Nanobody substitutions against a Pedobacter DjlA N-terminal domain-containing protein

The starting design was a 124-residue nanobody that sat on a mostly helical surface of its target, a co-chaperone DjlA N-terminal domain-containing protein from Pedobacter. Every structure and outcome here was computed, and nothing was measured in a laboratory.

Target sequence: MLRRDLITAEIQKLAQVLARIMGLKLEGKLAEADDLLMESLVNNFGITPEELFSSNSSEFEALLTEKEFPAEKLEMLSQFLYSQFDPSVINPRNDSFAEKLYLIYYLLETKHHIINMTNLDRQKLVDQYLNT

Starting design: QVQLQESGGGLVQAGGSLRLSCATSTHDFKISVMAWFRQAPGKEREFVAVLLILINFTDYANSVKNRFTISRDNAKNTVYLQMNSLKPEDTAVYYCAASNSGSIISILNNPENWGQGTQVTVSS

Predicted starting complex, target first:
Amino acid sequence: MLRRDLITAEIQKLAQVLARIMGLKLEGKLAEADDLLMESLVNNFGITPEELFSSNSSEFEALLTEKEFPAEKLEMLSQFLYSQFDPSVINPRNDSFAEKLYLIYYLLETKHHIINMTNLDRQKLVDQYLNT
Amino acid sequence: QVQLQESGGGLVQAGGSLRLSCATSTHDFKISVMAWFRQAPGKEREFVAVLLILINFTDYANSVKNRFTISRDNAKNTVYLQMNSLKPEDTAVYYCAASNSGSIISILNNPENWGQGTQVTVSS
């Protein structure tokens, strides 16, 4: 079993969880979508709510470095966090999502050389949010 | 249009220190990223340091990590590069650059957001 095969299988499982989160959002079940997100962050990424909402950018970067995520998993993390980010609402929880997303997009570009139109578009929205 | 002016370069002996300054003048340009790059003769411009202003996060090239510190004085619209334990290999023209997005690749692809540079020469 090659490491690439294990990574691919994990990413496929994460994509299914993300699809479930997005489905719950489309059904208006926002609390259930959030619960599934937080459960998956703990179980699949090893990130607690405290680490997500109470860490500063340097602490969060150090956490991500310690996890040693493959590039594809870090990109999936950005998609999970973006699923609950609402650029039209200003509050401390959304601030934390925006700050962590901003950092992750930076790391994807500079450390993993992942550059795509979706992330660039989302990065612009996150930048605009943080400038309000 | 952002206007950037570097200063603080000069000649220094190895092991010495310098502090570079980058004064910014913006009318309608919101700066979210400030970075320092350098270019040695005959070489391509290389990344040195970055400050992601919106989240107060800094990062450095491996070659300067723990020797250089990027910082900002919000009151003066000025970004600094403190350069300690300088080596002859640090000899270069140092440029500051700015962007209204978090993308470093965007800075490299849009040279209008760069200063004119300041020379740093480190003698052995």

Residues are numbered sequentially along each chain, without an antibody scheme. CDR2 supplied most of the interface. Binder V50, L52, F57 and D59 gathered around target Y106, while binder L52, L54 and I55 lay against target Y102. In CDR3, the binder's S103 and the backbone of I104 and I105 hydrogen bonded to target E109. In CDR1, binder S32 hydrogen bonded to target D127.

The first candidate combined F to K at position 57 with I to K at position 105, and computed binding fell sharply. Binder F57 had covered target S57, S58, E61, L103 and Y106. Lysine formed a salt bridge with E61 but left the serines, and binder K105 kept its backbone bond to target E109 while losing its packing there. The salt bridge from binder D59 to target K111 also disappeared, as did hydrogen bonds to target S57 and D127. The new charge pair apparently could not offset these losses, though neither substitution was tested alone.

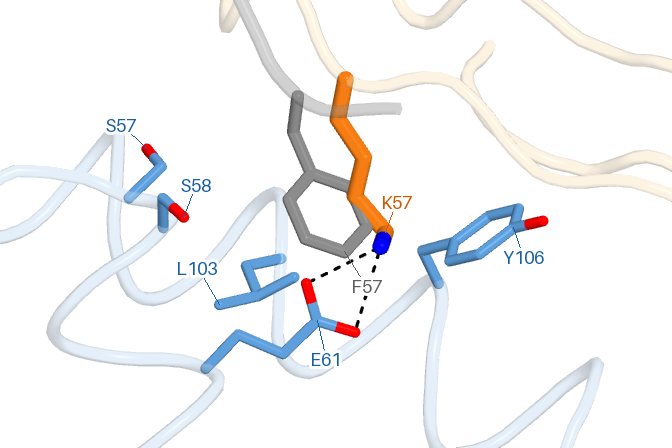
F to K at position 57, with the old side chain gray, the new one orange and target S57, S58, E61, L103 and Y106 blue. Each close-up shows one of several predicted models, with close polar atoms joined by dashes; a bond that most other predictions lack is treated as absent in the text.

With S to T at position 103, computed binding held steady. Threonine rested against target E109 where serine had hydrogen bonded to it, and the hydrogen bonds from binder S32 and I104 were lost, suggesting that these bonds were dispensable. The substitution was not kept.

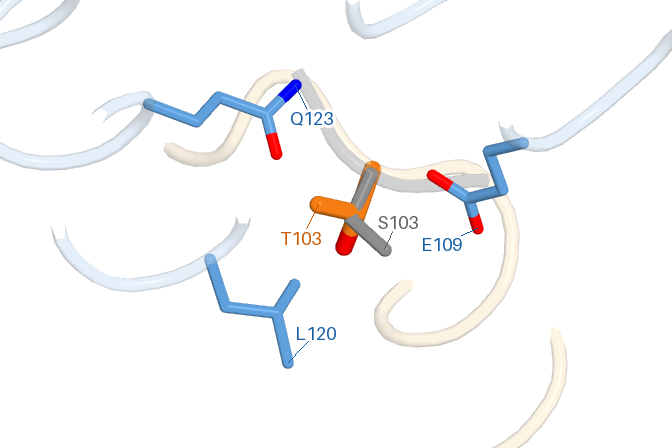
S to T at position 103, beside target E109, L120 and Q123.

I to Y at position 55 sent computed binding far down. The isoleucine had nestled among target S57, E99, Y102 and L103, with a backbone hydrogen bond to S57. The variant could not be placed reliably, so it is only an inference that the ring was too bulky.

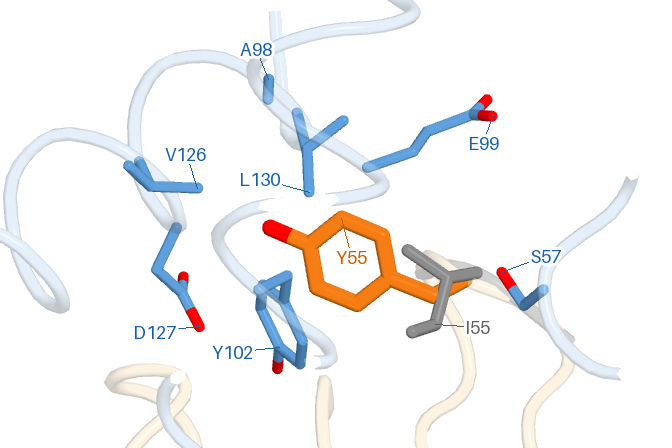
I to Y at position 55, overlaid on the earlier pose near target S57, E99 and Y102.

Next came D to Y at position 59, and computed binding dropped steeply. Aspartate had both touched and hydrogen bonded to target Y106 while pairing with target K111. No dependable pose emerged, but tyrosine is large and neutral and could not have supplied that salt bridge.

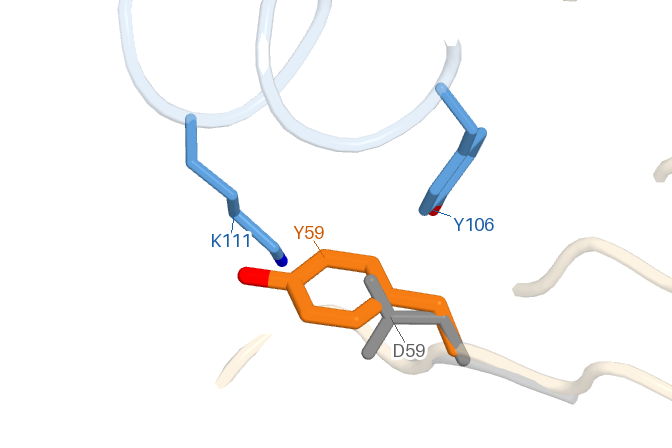
D to Y at position 59, overlaid on the earlier pose beside target Y106 and K111.

Pairing V to Y at position 50 with S to G at position 103 lowered computed binding greatly. Valine had touched target Y106, and serine had bonded to target E109. Tyrosine may have crowded the interface, or glycine may have loosened CDR3, but the placement was uncertain and the effects could not be separated.

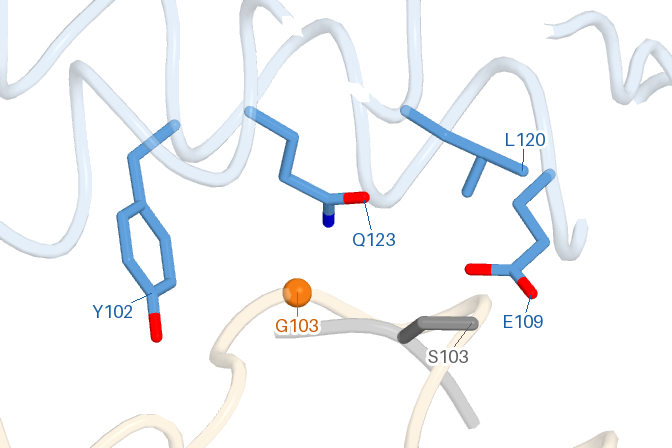
S to G at position 103, overlaid on the earlier pose near target Y102, E109, L120 and Q123.

I to F at position 55 brought a large fall in computed binding and left the pose unresolved. Phenylalanine is hydrophobic and lacks tyrosine's hydroxyl, so ring size or shape was the likelier difficulty in the space between target S57 and Y102.

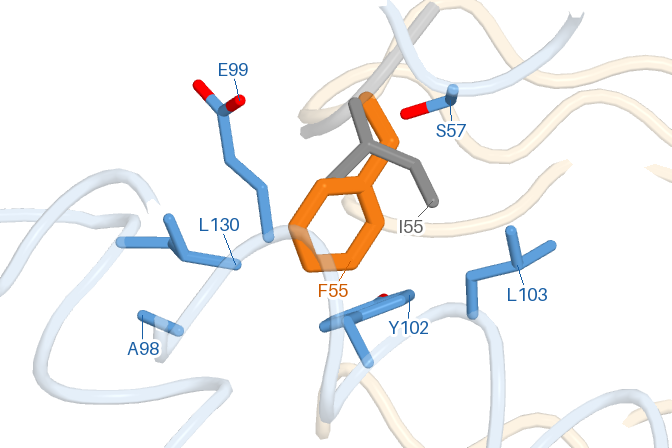
I to F at position 55, overlaid on the earlier pose among target S57, E99, Y102 and L103.

When L to N at position 54 was joined by D to L at position 59, computed binding went down heavily. The pair put a polar group where leucine had met target Y102, D127, L130 and N131, and removed the charge facing target K111. Either could have been responsible, and there was no trustworthy structure to consult.

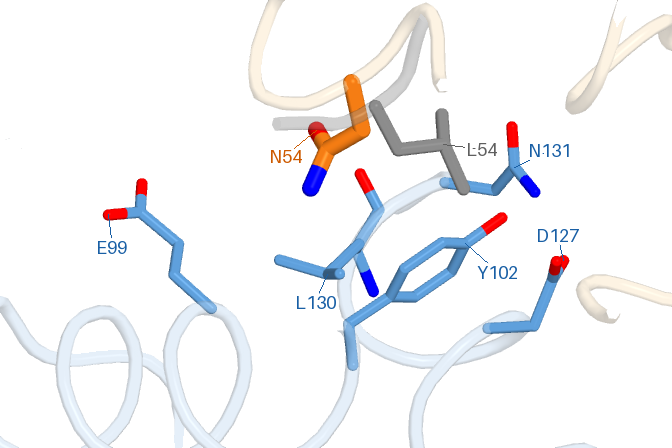
L to N at position 54, overlaid on the earlier pose near target Y102, D127, L130 and N131.

D to S at position 59 reduced computed binding. Serine only grazed target Y106 and reproduced neither aspartate's hydrogen bond nor its salt bridge. The loss was milder than with tyrosine, perhaps because a small polar group was easier to accommodate.

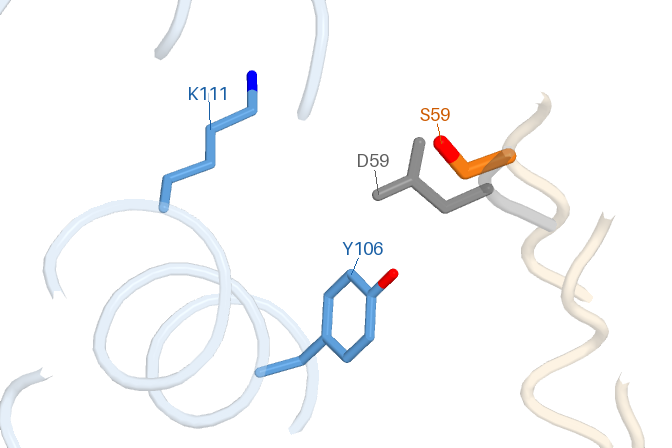
D to S at position 59, with target Y106 and K111.

After L to E at position 54, computed binding was far lower. The variant had no reliable placement, but glutamate would have brought a negative charge close to target D127 and replaced a hydrophobic contact with target Y102 and L130.

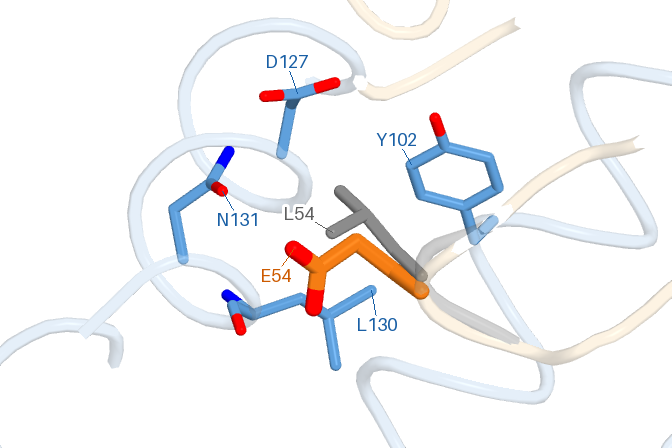
L to E at position 54, overlaid on the earlier pose beside target Y102, D127, L130 and N131.

I to Q at position 55 cut computed binding severely, and the pose was uncertain. Glutamine is flexible and polar, so together with the aromatic results this suggested that the site beside target Y102 and L103 needed a side chain both compact and hydrophobic.

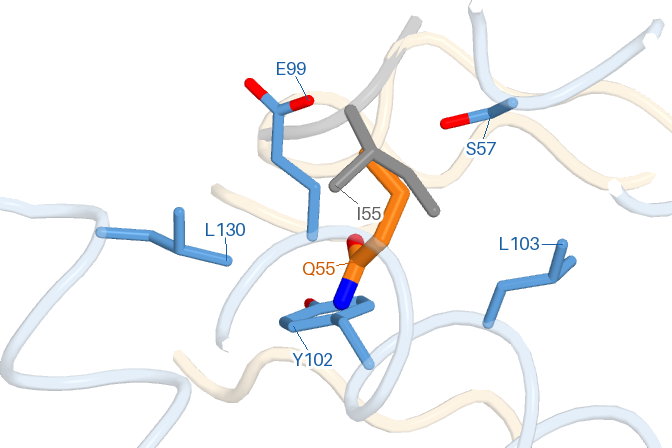
I to Q at position 55, overlaid on the earlier pose among target S57, E99, Y102 and L103.

G to P at position 102, in CDR3, left computed binding about level. Glycine had brushed target Y102, E109, Q123 and D127, and proline brushed only Q123 and D127. Binder S32 and L54 also lost their contacts with target D127, at no evident net cost. The starting sequence remained the best design so far.

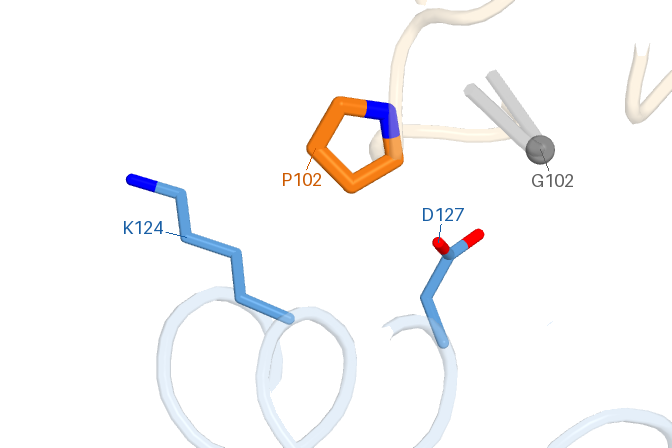
G to P at position 102, with the old binder overlaid on the new pose near target K124 and D127.

S to T at position 101 raised computed binding. Both side chains made only glancing contact with target Y102 and D127, so their contacts did not explain the gain. The branched threonine may have steadied CDR3. This candidate became the best design so far, and T101 was carried forward.

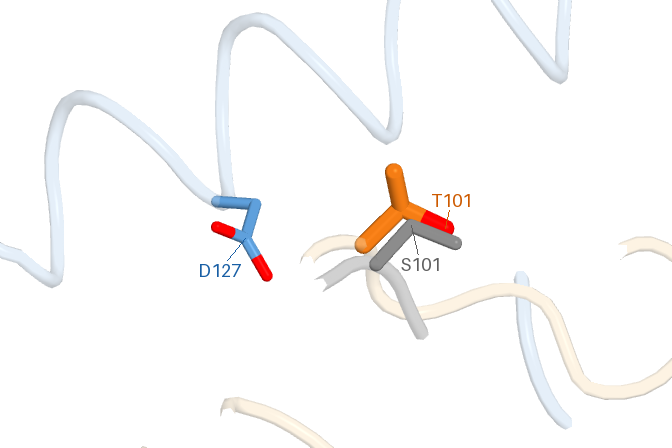
S to T at position 101, beside target D127.

On that background, L to P at position 54 was combined with S to L at position 103, and computed binding went up. Binder P54 stayed against target Y102 and L130 but withdrew from D127 and N131. Binder L103 exchanged serine's hydrogen bond for packing against target E109 and L120. The backbone of binder G102 now bonded to target Y102 instead of Q123 and D127, and binder I104 left target Y106. A stiffer CDR2 and the added hydrophobic contact may each have helped. Both substitutions joined T101 in the best design so far.

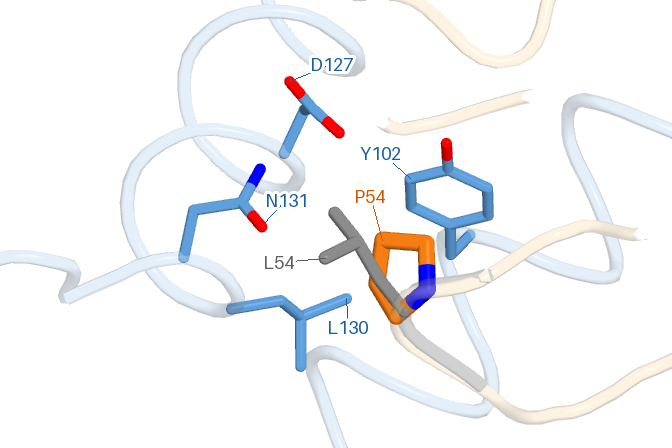
L to P at position 54, with target Y102, D127, L130 and N131.

D to I at position 59 took computed binding far below that of the updated design, with no credible pose. Isoleucine's side chain can neither hydrogen bond to target Y106 nor pair with target K111, and hydrophobic bulk was apparently no replacement.

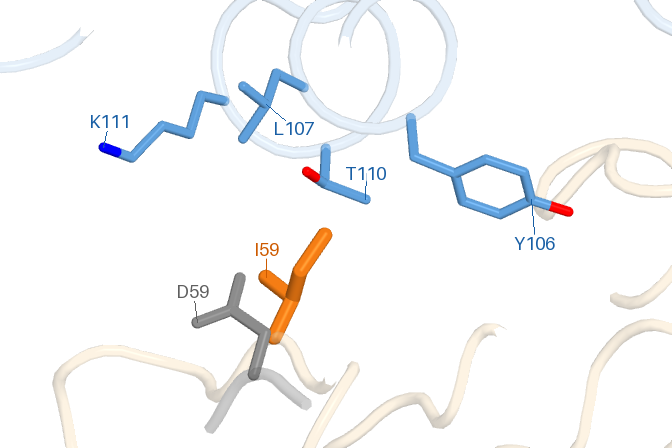
D to I at position 59, near target Y106, L107, T110 and K111.

Another candidate carried F to K at position 57 and D to F at position 59, and its computed binding plunged. It removed both the original ring lying across target L103 and Y106 and the acid facing target K111. Its placement was doubtful, and the loss could not be divided between the substitutions.

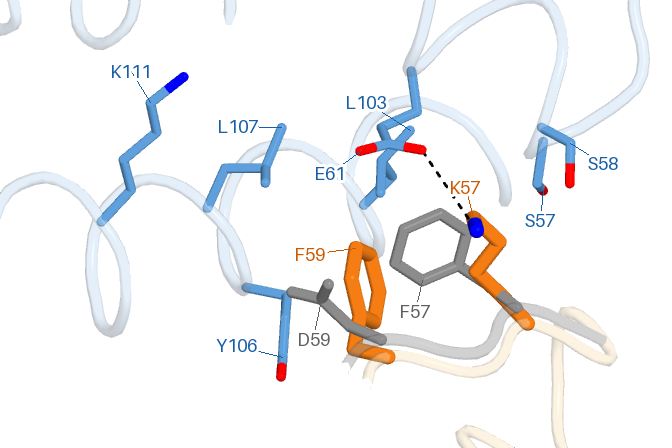
F to K at position 57 and D to F at position 59, with target E61, L103, Y106 and K111.

D to K at position 59 drove computed binding down by a wide margin. Lysine formed a salt bridge with target E61, giving up aspartate's contacts with target Y106 and K111. Binder I104 gained packing, but binder V50 left target Y106, and binder S32 and G102 lost hydrogen bonds. A bridge to E61 again seemed a poor trade for the contacts it displaced.

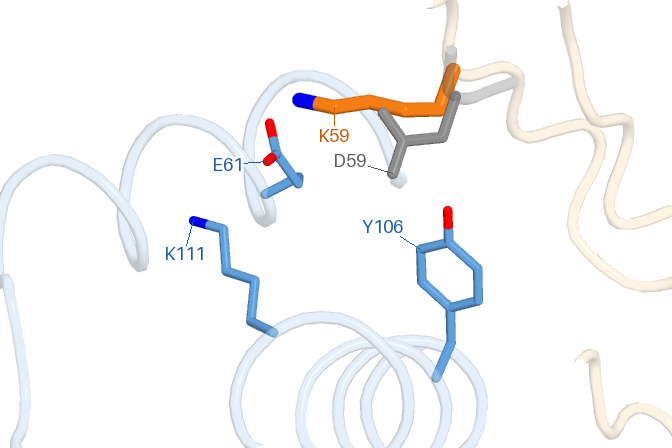
D to K at position 59, with target E61, Y106 and K111.

P to L at position 54 restored the original residue, and computed binding went down. Leucine regained contact with target N131, and binder I104 returned to target Y106. However, binder S32 lost its hydrogen bonds to target D127 and N131, and binder G102 lost its bond to target Y102. This isolated a benefit of proline when binder L103 was present, possibly through letting the neighbouring loops settle against the target. Proline was retained.

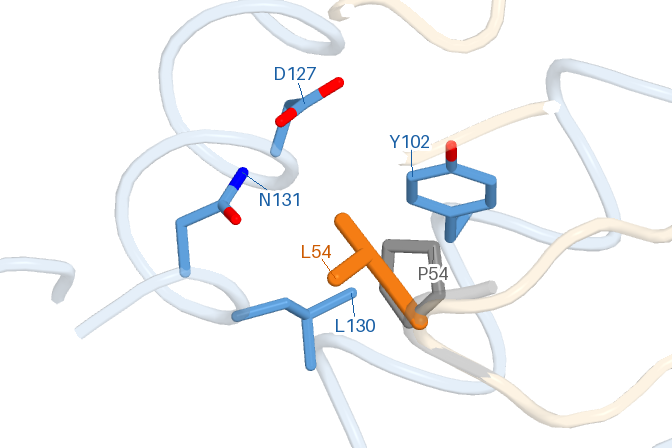
P to L at position 54, beside target Y102, D127, L130 and N131.

The best design overall carried S to T at position 101, L to P at position 54 and S to L at position 103. Its computed binding was higher than the starting design's, and its interface was predicted with confidence.

Final design: QVQLQESGGGLVQAGGSLRLSCATSTHDFKISVMAWFRQAPGKEREFVAVLLIPINFTDYANSVKNRFTISRDNAKNTVYLQMNSLKPEDTAVYYCAASNTGLIISILNNPENWGQGTQVTVSS

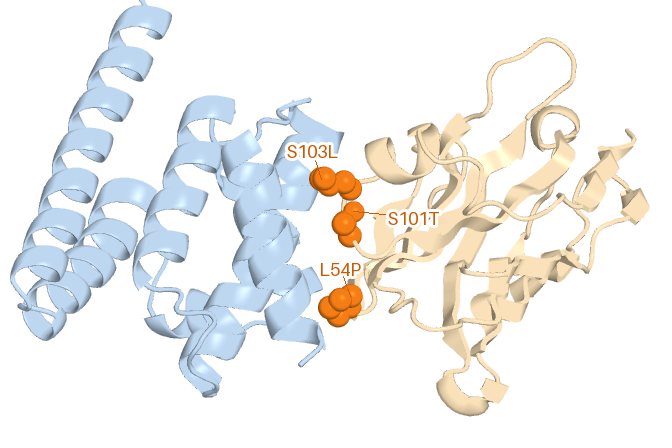
The final complex, with the target pale blue, the binder pale orange and the side chains that differ from the start as orange spheres.

The predictions favored a binder whose CDR2 covered target Y102 and Y106. That meant a compact hydrophobic isoleucine at binder position 55, and an aspartate at 59 to engage target Y106 and K111, since every candidate replacing either had lower computed binding. At binder position 54, proline was preferred to leucine in the final background. Binder V50, F57 and I105 also looked worth keeping, though they were changed only in pairs, and binder L52 was never varied.

CDR3, whose backbone held target E109, appeared more tolerant at binder positions 101 to 103. Threonine was favored at 101, and leucine at 103 reached target L120, although its own contribution was not isolated. The predictions argued against aromatic or polar side chains at binder position 55, a negative charge at 54, removal of the acid at 59, and trading established CDR2 contacts for a lysine bridge to target E61.